# A nanobody against the phage XkdN-like protein

The target is the phage XkdN-like protein.

Target sequence: MQEAFYKENAKAFRERECSIAPRFQRDGKEMLWKIRAISQAENAEIWKKSGEDPKRYESMVLAASVVFPDLKGADLQDSYGVMGAENLLEKMLTAGEFASLQEAVEAVNQ

Starting nanobody: QVQLVESGGGLVQAGGSLRLSCAASGSISGVAMEGWYRQAPGKQRELVAAILLRGLIYYADSVKGRFTLSRDNAKNTVYLQMNSLKPEDTAVYYCNVYRGEDYWGQGTQVTVSS

All structures and outcomes described here are computed predictions, and none has been tested by experiment.

## CDR3 and CDR1 against the target's helices

The first mutant carries p.Tyr98Trp in CDR3 (numbering runs sequentially along each chain), and it scores below the starting design. Tyr98 rests against the target's Pro54, Lys55 and Glu58, whereas tryptophan leaves Pro54, stays on Lys55 and hydrogen-bonds to Glu58. Elsewhere, the binder's Arg54, Tyr58 and Gly100 lose hydrogen bonds to the target's Gln40, Glu52 and Glu58, respectively. The larger ring may therefore shift the whole nanobody. The starting design remains the current lead.

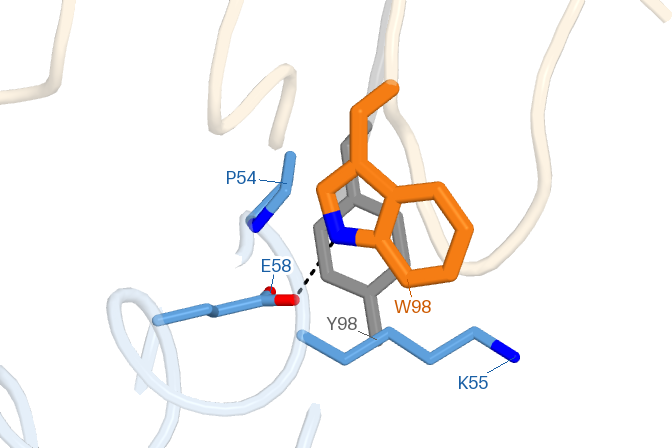
Close-up of p.Tyr98Trp, with the old side chain in gray, the new one in orange, and target residues Pro54, Lys55 and Glu58 in blue. Here and below, any dashes link polar atoms that lie close in one sampled model; the text follows the consensus of the predictions, so the two can differ.

With p.Gly30His in CDR1, computed binding goes up. Glycine has no side chain and only grazes the target's Gln102 and Glu106. Histidine hydrogen-bonds to that glutamate, whose carboxylate is a good partner for a ring NH. The new bond plausibly helps offset losses in CDR3, where Tyr98 no longer lies against the target's Glu58 and the Gly100 backbone no longer bonds to it. This mutant becomes the current lead.

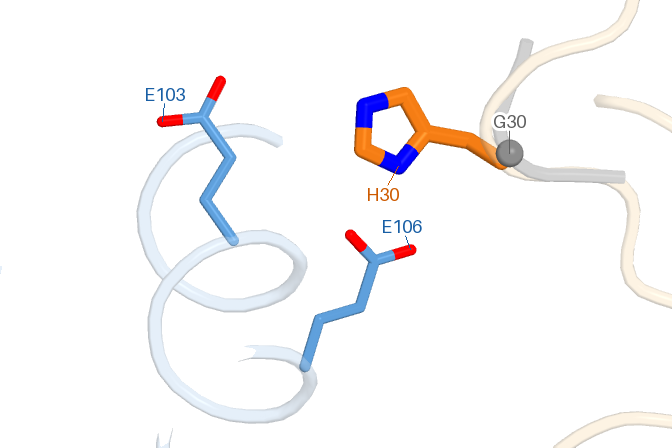
The p.Gly30His replacement beside target Glu103 and Glu106, with the old binder laid onto the new pose.

Also in CDR1, p.Ala32Val comes out ahead in the prediction. Alanine touches only the target's Glu58, while valine reaches the neighboring Tyr57 as well. Its extra methyl groups probably fill space beside the aromatic ring, burying more nonpolar surface for little added bulk. Val32 joins His30 in the current lead.

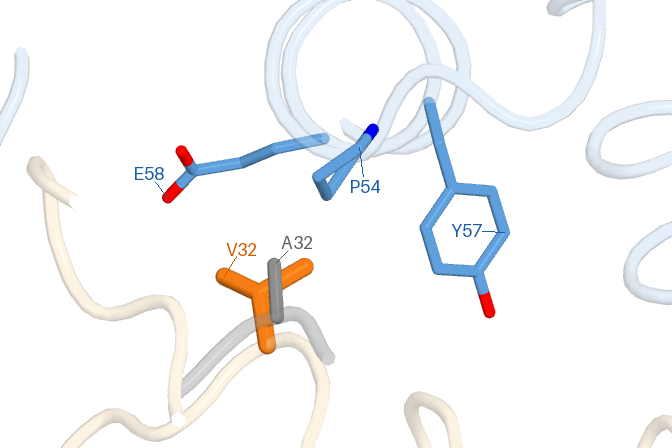
The p.Ala32Val replacement with target Pro54, Tyr57 and Glu58.

Made on this new background, p.Tyr98Trp scores about level with the current lead. Either ring lies against the target's Pro54 and Lys55, although the mutant loses the bond between binder His30 and target Glu106. The same replacement may cost less than before because CDR3 has already given up its contacts with the target's Glu58. Tyr98 stays.

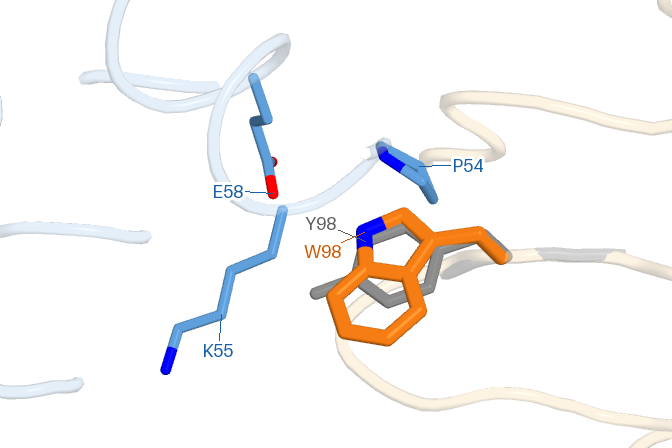
The p.Tyr98Trp replacement with target Pro54, Lys55 and Glu58.

## CDR2 and position 30 of CDR1

The next mutant, p.Arg54Phe in CDR2, scores above the current lead. Arginine lies along the target's Asn109 and hydrogen-bonds to it. Phenylalanine gives up that bond but still touches Asn109, and it also meets the target's Ile38 and Val61. The backbone hydrogen bond to target Gln40 survives. Isoleucine and valine offer a hydrophobic surface, which probably suits an aromatic ring better than a charged group that is costly to pull out of water. Phe54 is carried forward.

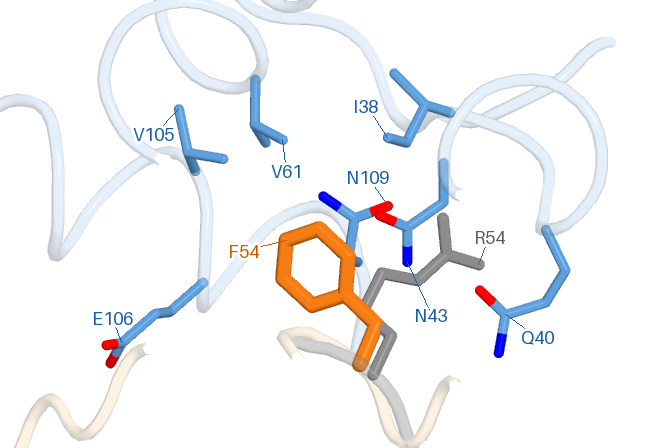
The p.Arg54Phe replacement among target residues including Ile38, Gln40, Val61 and Asn109.

Back in CDR1, p.His30Tyr leaves computed binding essentially unchanged. In the current lead, histidine leans on the target's Glu103 and bonds to its Glu106. Tyrosine instead hydrogen-bonds to target Glu58 and lies against target Gln102 and Glu106. This looks like an even trade on a polar surface with several possible partners, and His30 is kept.

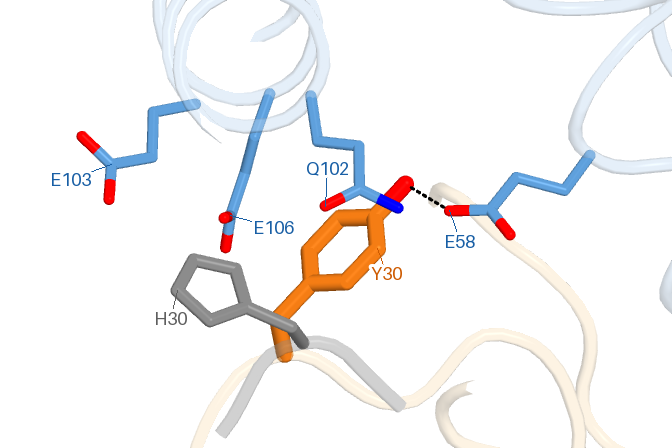
The p.His30Tyr replacement with target Glu58, Gln102, Glu103 and Glu106.

The reversion p.His30Gly scores about the same as the current lead. The contacts with the target's Glu103 and Glu106 disappear, and glycine makes no lasting contact of its own, so the contacts do not explain the tie. Perhaps the earlier benefit of histidine matters less once Val32 and Phe54 help seat the binder. A replacement's value can depend on the rest of the sequence. The current lead retains His30.

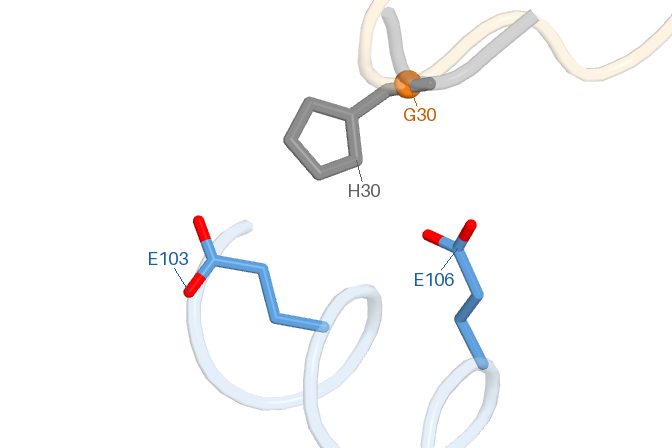
The p.His30Gly replacement with target Glu103 and Glu106.

In CDR2, p.Leu56Asn comes out behind in the prediction. Leucine covers Asn43 and Ala44 on a target helix. Asparagine leaves them to touch and hydrogen-bond with the target's Gln40, which in turn loses its bond to the backbone of binder Phe54. The new hydrogen bond apparently fails to repay the loss of both an existing bond and leucine's nonpolar contact. Leu56 stays.

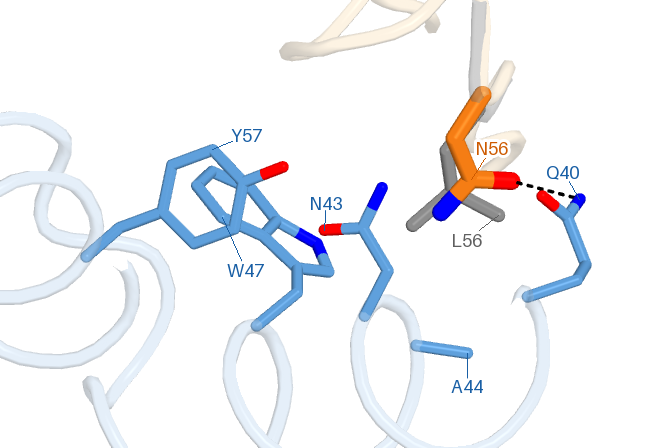
The p.Leu56Asn replacement near target residues including Gln40, Asn43 and Ala44.

Computed binding holds steady with p.Leu53Phe, in the same loop. Both residues bond through their backbone to the target's Asn43 and Tyr57, and both nestle against its Tyr57 and Val61. Phenylalanine also reaches target Glu58 and Gln102, and the backbone of binder His30 gains a bond to that glutamine. The added contacts bring no clear advantage, which suggests that the shared ones do most of the work here. Leu53 is retained.

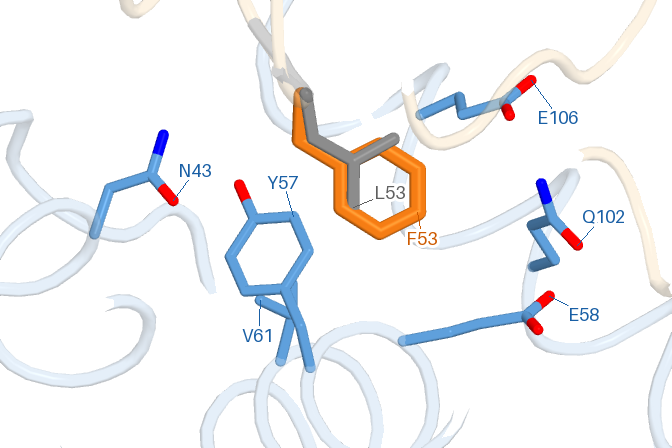
The p.Leu53Phe replacement with target residues including Asn43, Tyr57, Glu58, Val61 and Gln102.

One position earlier, p.Leu52Lys scores far below the current lead. Lysine touches the target's Trp47 and Tyr57 just as leucine does, and binder Leu56 even gains a contact with target Gln40, so the contacts alone do not account for the drop. A likely cause is the charge: beside these aromatic rings, the amino group may lose water without finding an acidic partner. The current lead keeps Leu52.

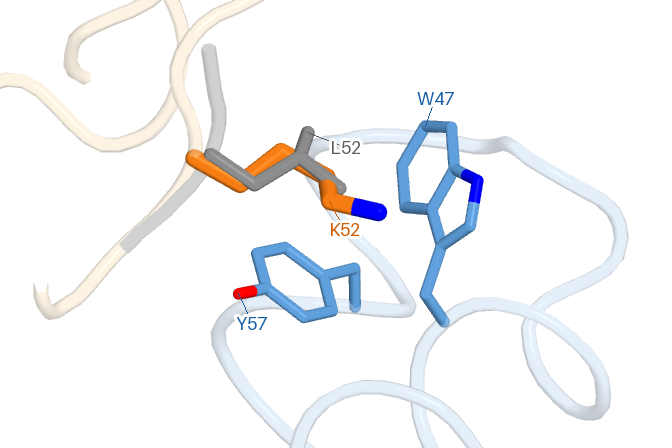
The p.Leu52Lys replacement with target Trp47 and Tyr57.

## CDR3 beside the target's Pro54 and Lys55

The mutant with p.Tyr98His comes out roughly even with the current lead. Tyrosine spans the target's Pro54 and Lys55, while the smaller histidine touches only the proline, which binder Val32 now also reaches. The contact with target Lys55 thus seems either dispensable or easily compensated. The replacement is not carried forward.

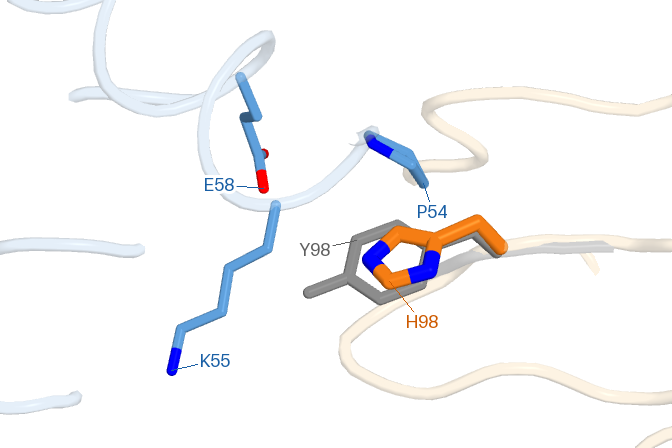
The p.Tyr98His replacement with target Pro54, Lys55 and Glu58.

At the same position, p.Tyr98Phe makes no appreciable difference to computed binding. Phenylalanine is tyrosine without the hydroxyl, and it sits against the target's Pro54 and Lys55 as tyrosine does. The hydroxyl therefore appears to contribute little in this background. Tyr98 remains in the current lead.

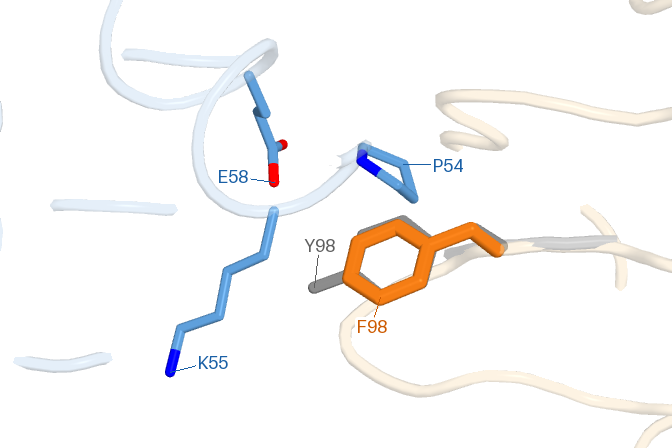
The p.Tyr98Phe replacement with target Pro54, Lys55 and Glu58.

## CDR2 and position 32 of CDR1

With p.Phe54Val in CDR2, computed binding goes down sharply. Valine still touches the target's Asn109, but the contacts with its Ile38 and Val61 vanish, along with the backbone bond to its Gln40. Binder His30 also rearranges, moving its hydrogen bond from target Glu106 to Glu103 and touching target Ala99 and Gln102. Hydrophobicity alone seems insufficient at position 54, where the side chain probably also needs the length to reach the nonpolar patch. Phe54 stays.

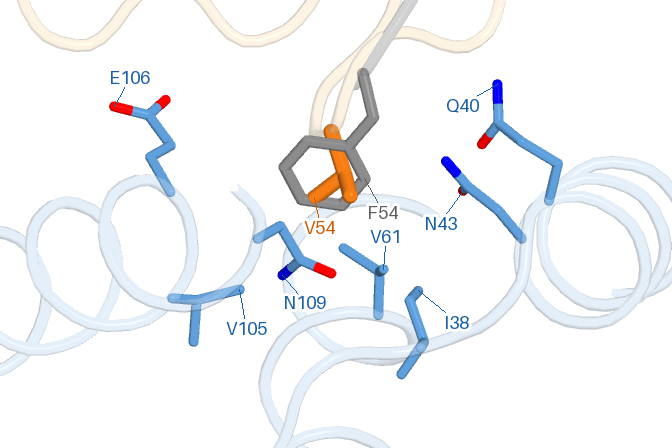
The p.Phe54Val replacement among target residues including Ile38, Gln40, Val61 and Asn109.

Next, p.Leu52Thr falls behind the current lead in the prediction. Threonine keeps leucine's contacts with the target's Trp47 and Tyr57 and adds a hydrogen bond to the latter. Elsewhere, binder His30 settles against target Glu106 and binder Leu56 against target Trp47, while binder Tyr58 loses its bond to target Glu52. Taken with the lysine mutant, this suggests that the aromatic pair favors a substantial nonpolar partner, and tolerates a small polar one better than a charged one. Leu52 is kept.

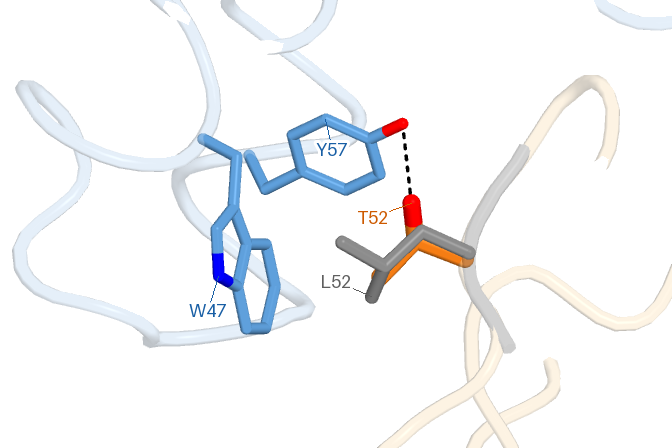
The p.Leu52Thr replacement with target Trp47 and Tyr57.

In CDR1, p.Val32Tyr scores below the current lead. Tyrosine stays on the target's Glu58 but exchanges valine's contact with target Tyr57 for one with Gln102. The mutant trails despite a new hydrogen bond from binder Tyr98 to target Glu58. Of the residues tried here, only valine sits against the target's Tyr57, so alanine may be too short for this space and tyrosine too large. Val32 remains.

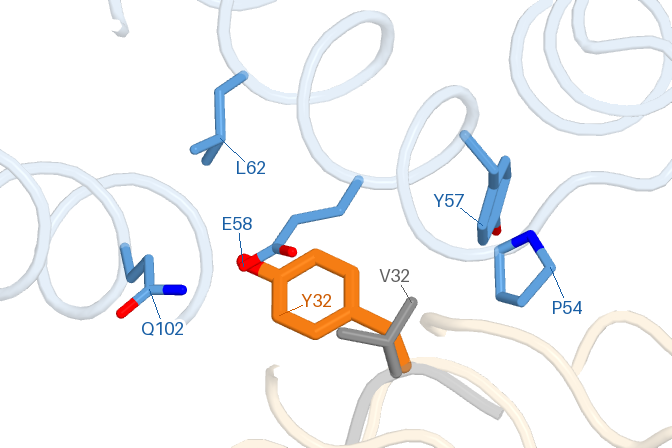
The p.Val32Tyr replacement with target residues including Tyr57, Glu58 and Gln102.

Computed binding goes down with p.Leu56Ile in CDR2. Isoleucine preserves leucine's contacts with the target's Asn43 and Ala44 and adds its Gln40, so no lost contact explains the result. Because isoleucine branches closer to the backbone, it may fit the loop or the facing helix less comfortably. The current lead holds on to Leu56.

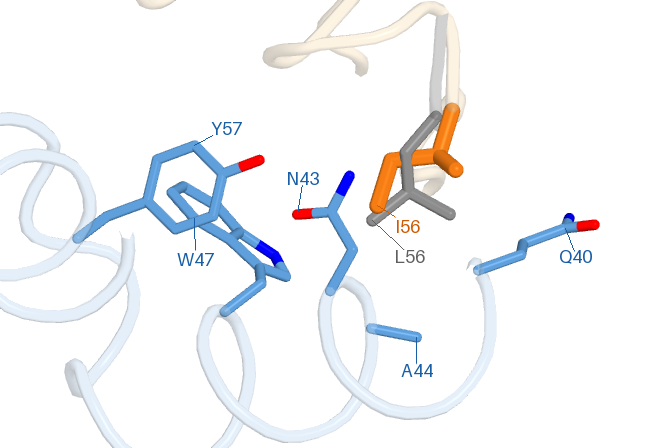
The p.Leu56Ile replacement near target residues including Gln40, Asn43 and Ala44.

Further along CDR2, p.Tyr58Phe is about on a par with the current lead. The ring still lies against the target's Trp47 and Glu52, but without the hydroxyl it cannot hydrogen-bond to the glutamate. That bond seems to be worth little, perhaps because water can readily satisfy a glutamate on a loop. Tyr58 is retained.

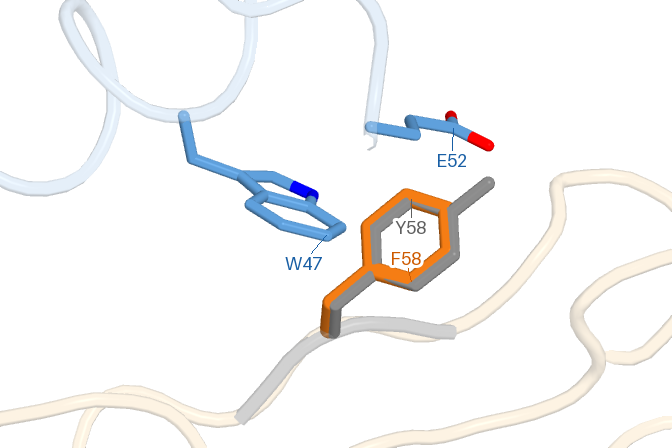
The p.Tyr58Phe replacement with target Trp47 and Glu52.

## The interface as a whole

The best design combines p.Gly30His, p.Ala32Val and p.Arg54Phe. It scores far above the starting nanobody, and its interface is predicted with confidence.

Its sequence is: QVQLVESGGGLVQAGGSLRLSCAASGSISHVVMEGWYRQAPGKQRELVAAILLFGLIYYADSVKGRFTLSRDNAKNTVYLQMNSLKPEDTAVYYCNVYRGEDYWGQGTQVTVSS

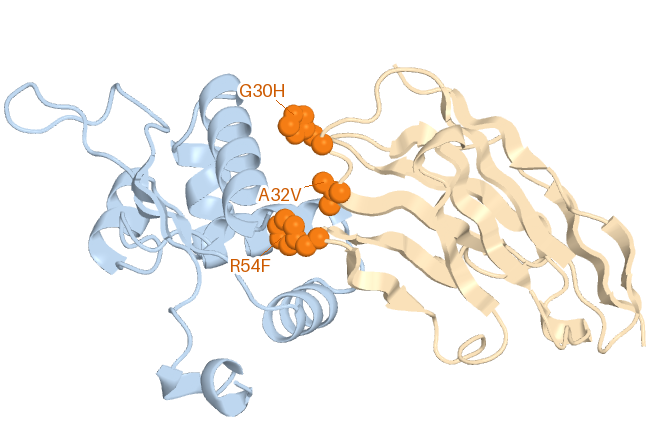
The whole final complex, with the target in pale blue, the binder in pale orange, and the changed side chains His30, Val32 and Phe54 as orange spheres.

The predictions favor a binder that presents well-fitted hydrophobic side chains to the target's helices, chiefly from CDR2. Position 54 does best with an aromatic ring that reaches the target's Ile38 and Val61. Leucine is preferred at position 52, against target Trp47 and Tyr57, and at position 56, over target Asn43 and Ala44. In CDR1, position 32 favors a compact valine beside target Tyr57. The best design also keeps backbone hydrogen bonds from positions 53 and 54 to the target's Gln40, Asn43 and Tyr57. Binder Met33 and Leu47 touch target Trp47 too, but no mutant tests them.

Other binder positions allow more choice once this core is in place. Histidine, tyrosine and glycine score alike at 30, as do leucine and phenylalanine at 53, tyrosine and phenylalanine at 58, and all the aromatic residues tried at 98. The predictions most strongly disfavor lysine at 52 and a short side chain such as valine at 54. They also argue against threonine at 52, a bulky ring at 32, and asparagine or isoleucine at 56, even when the replacement brings a new hydrogen bond or contact.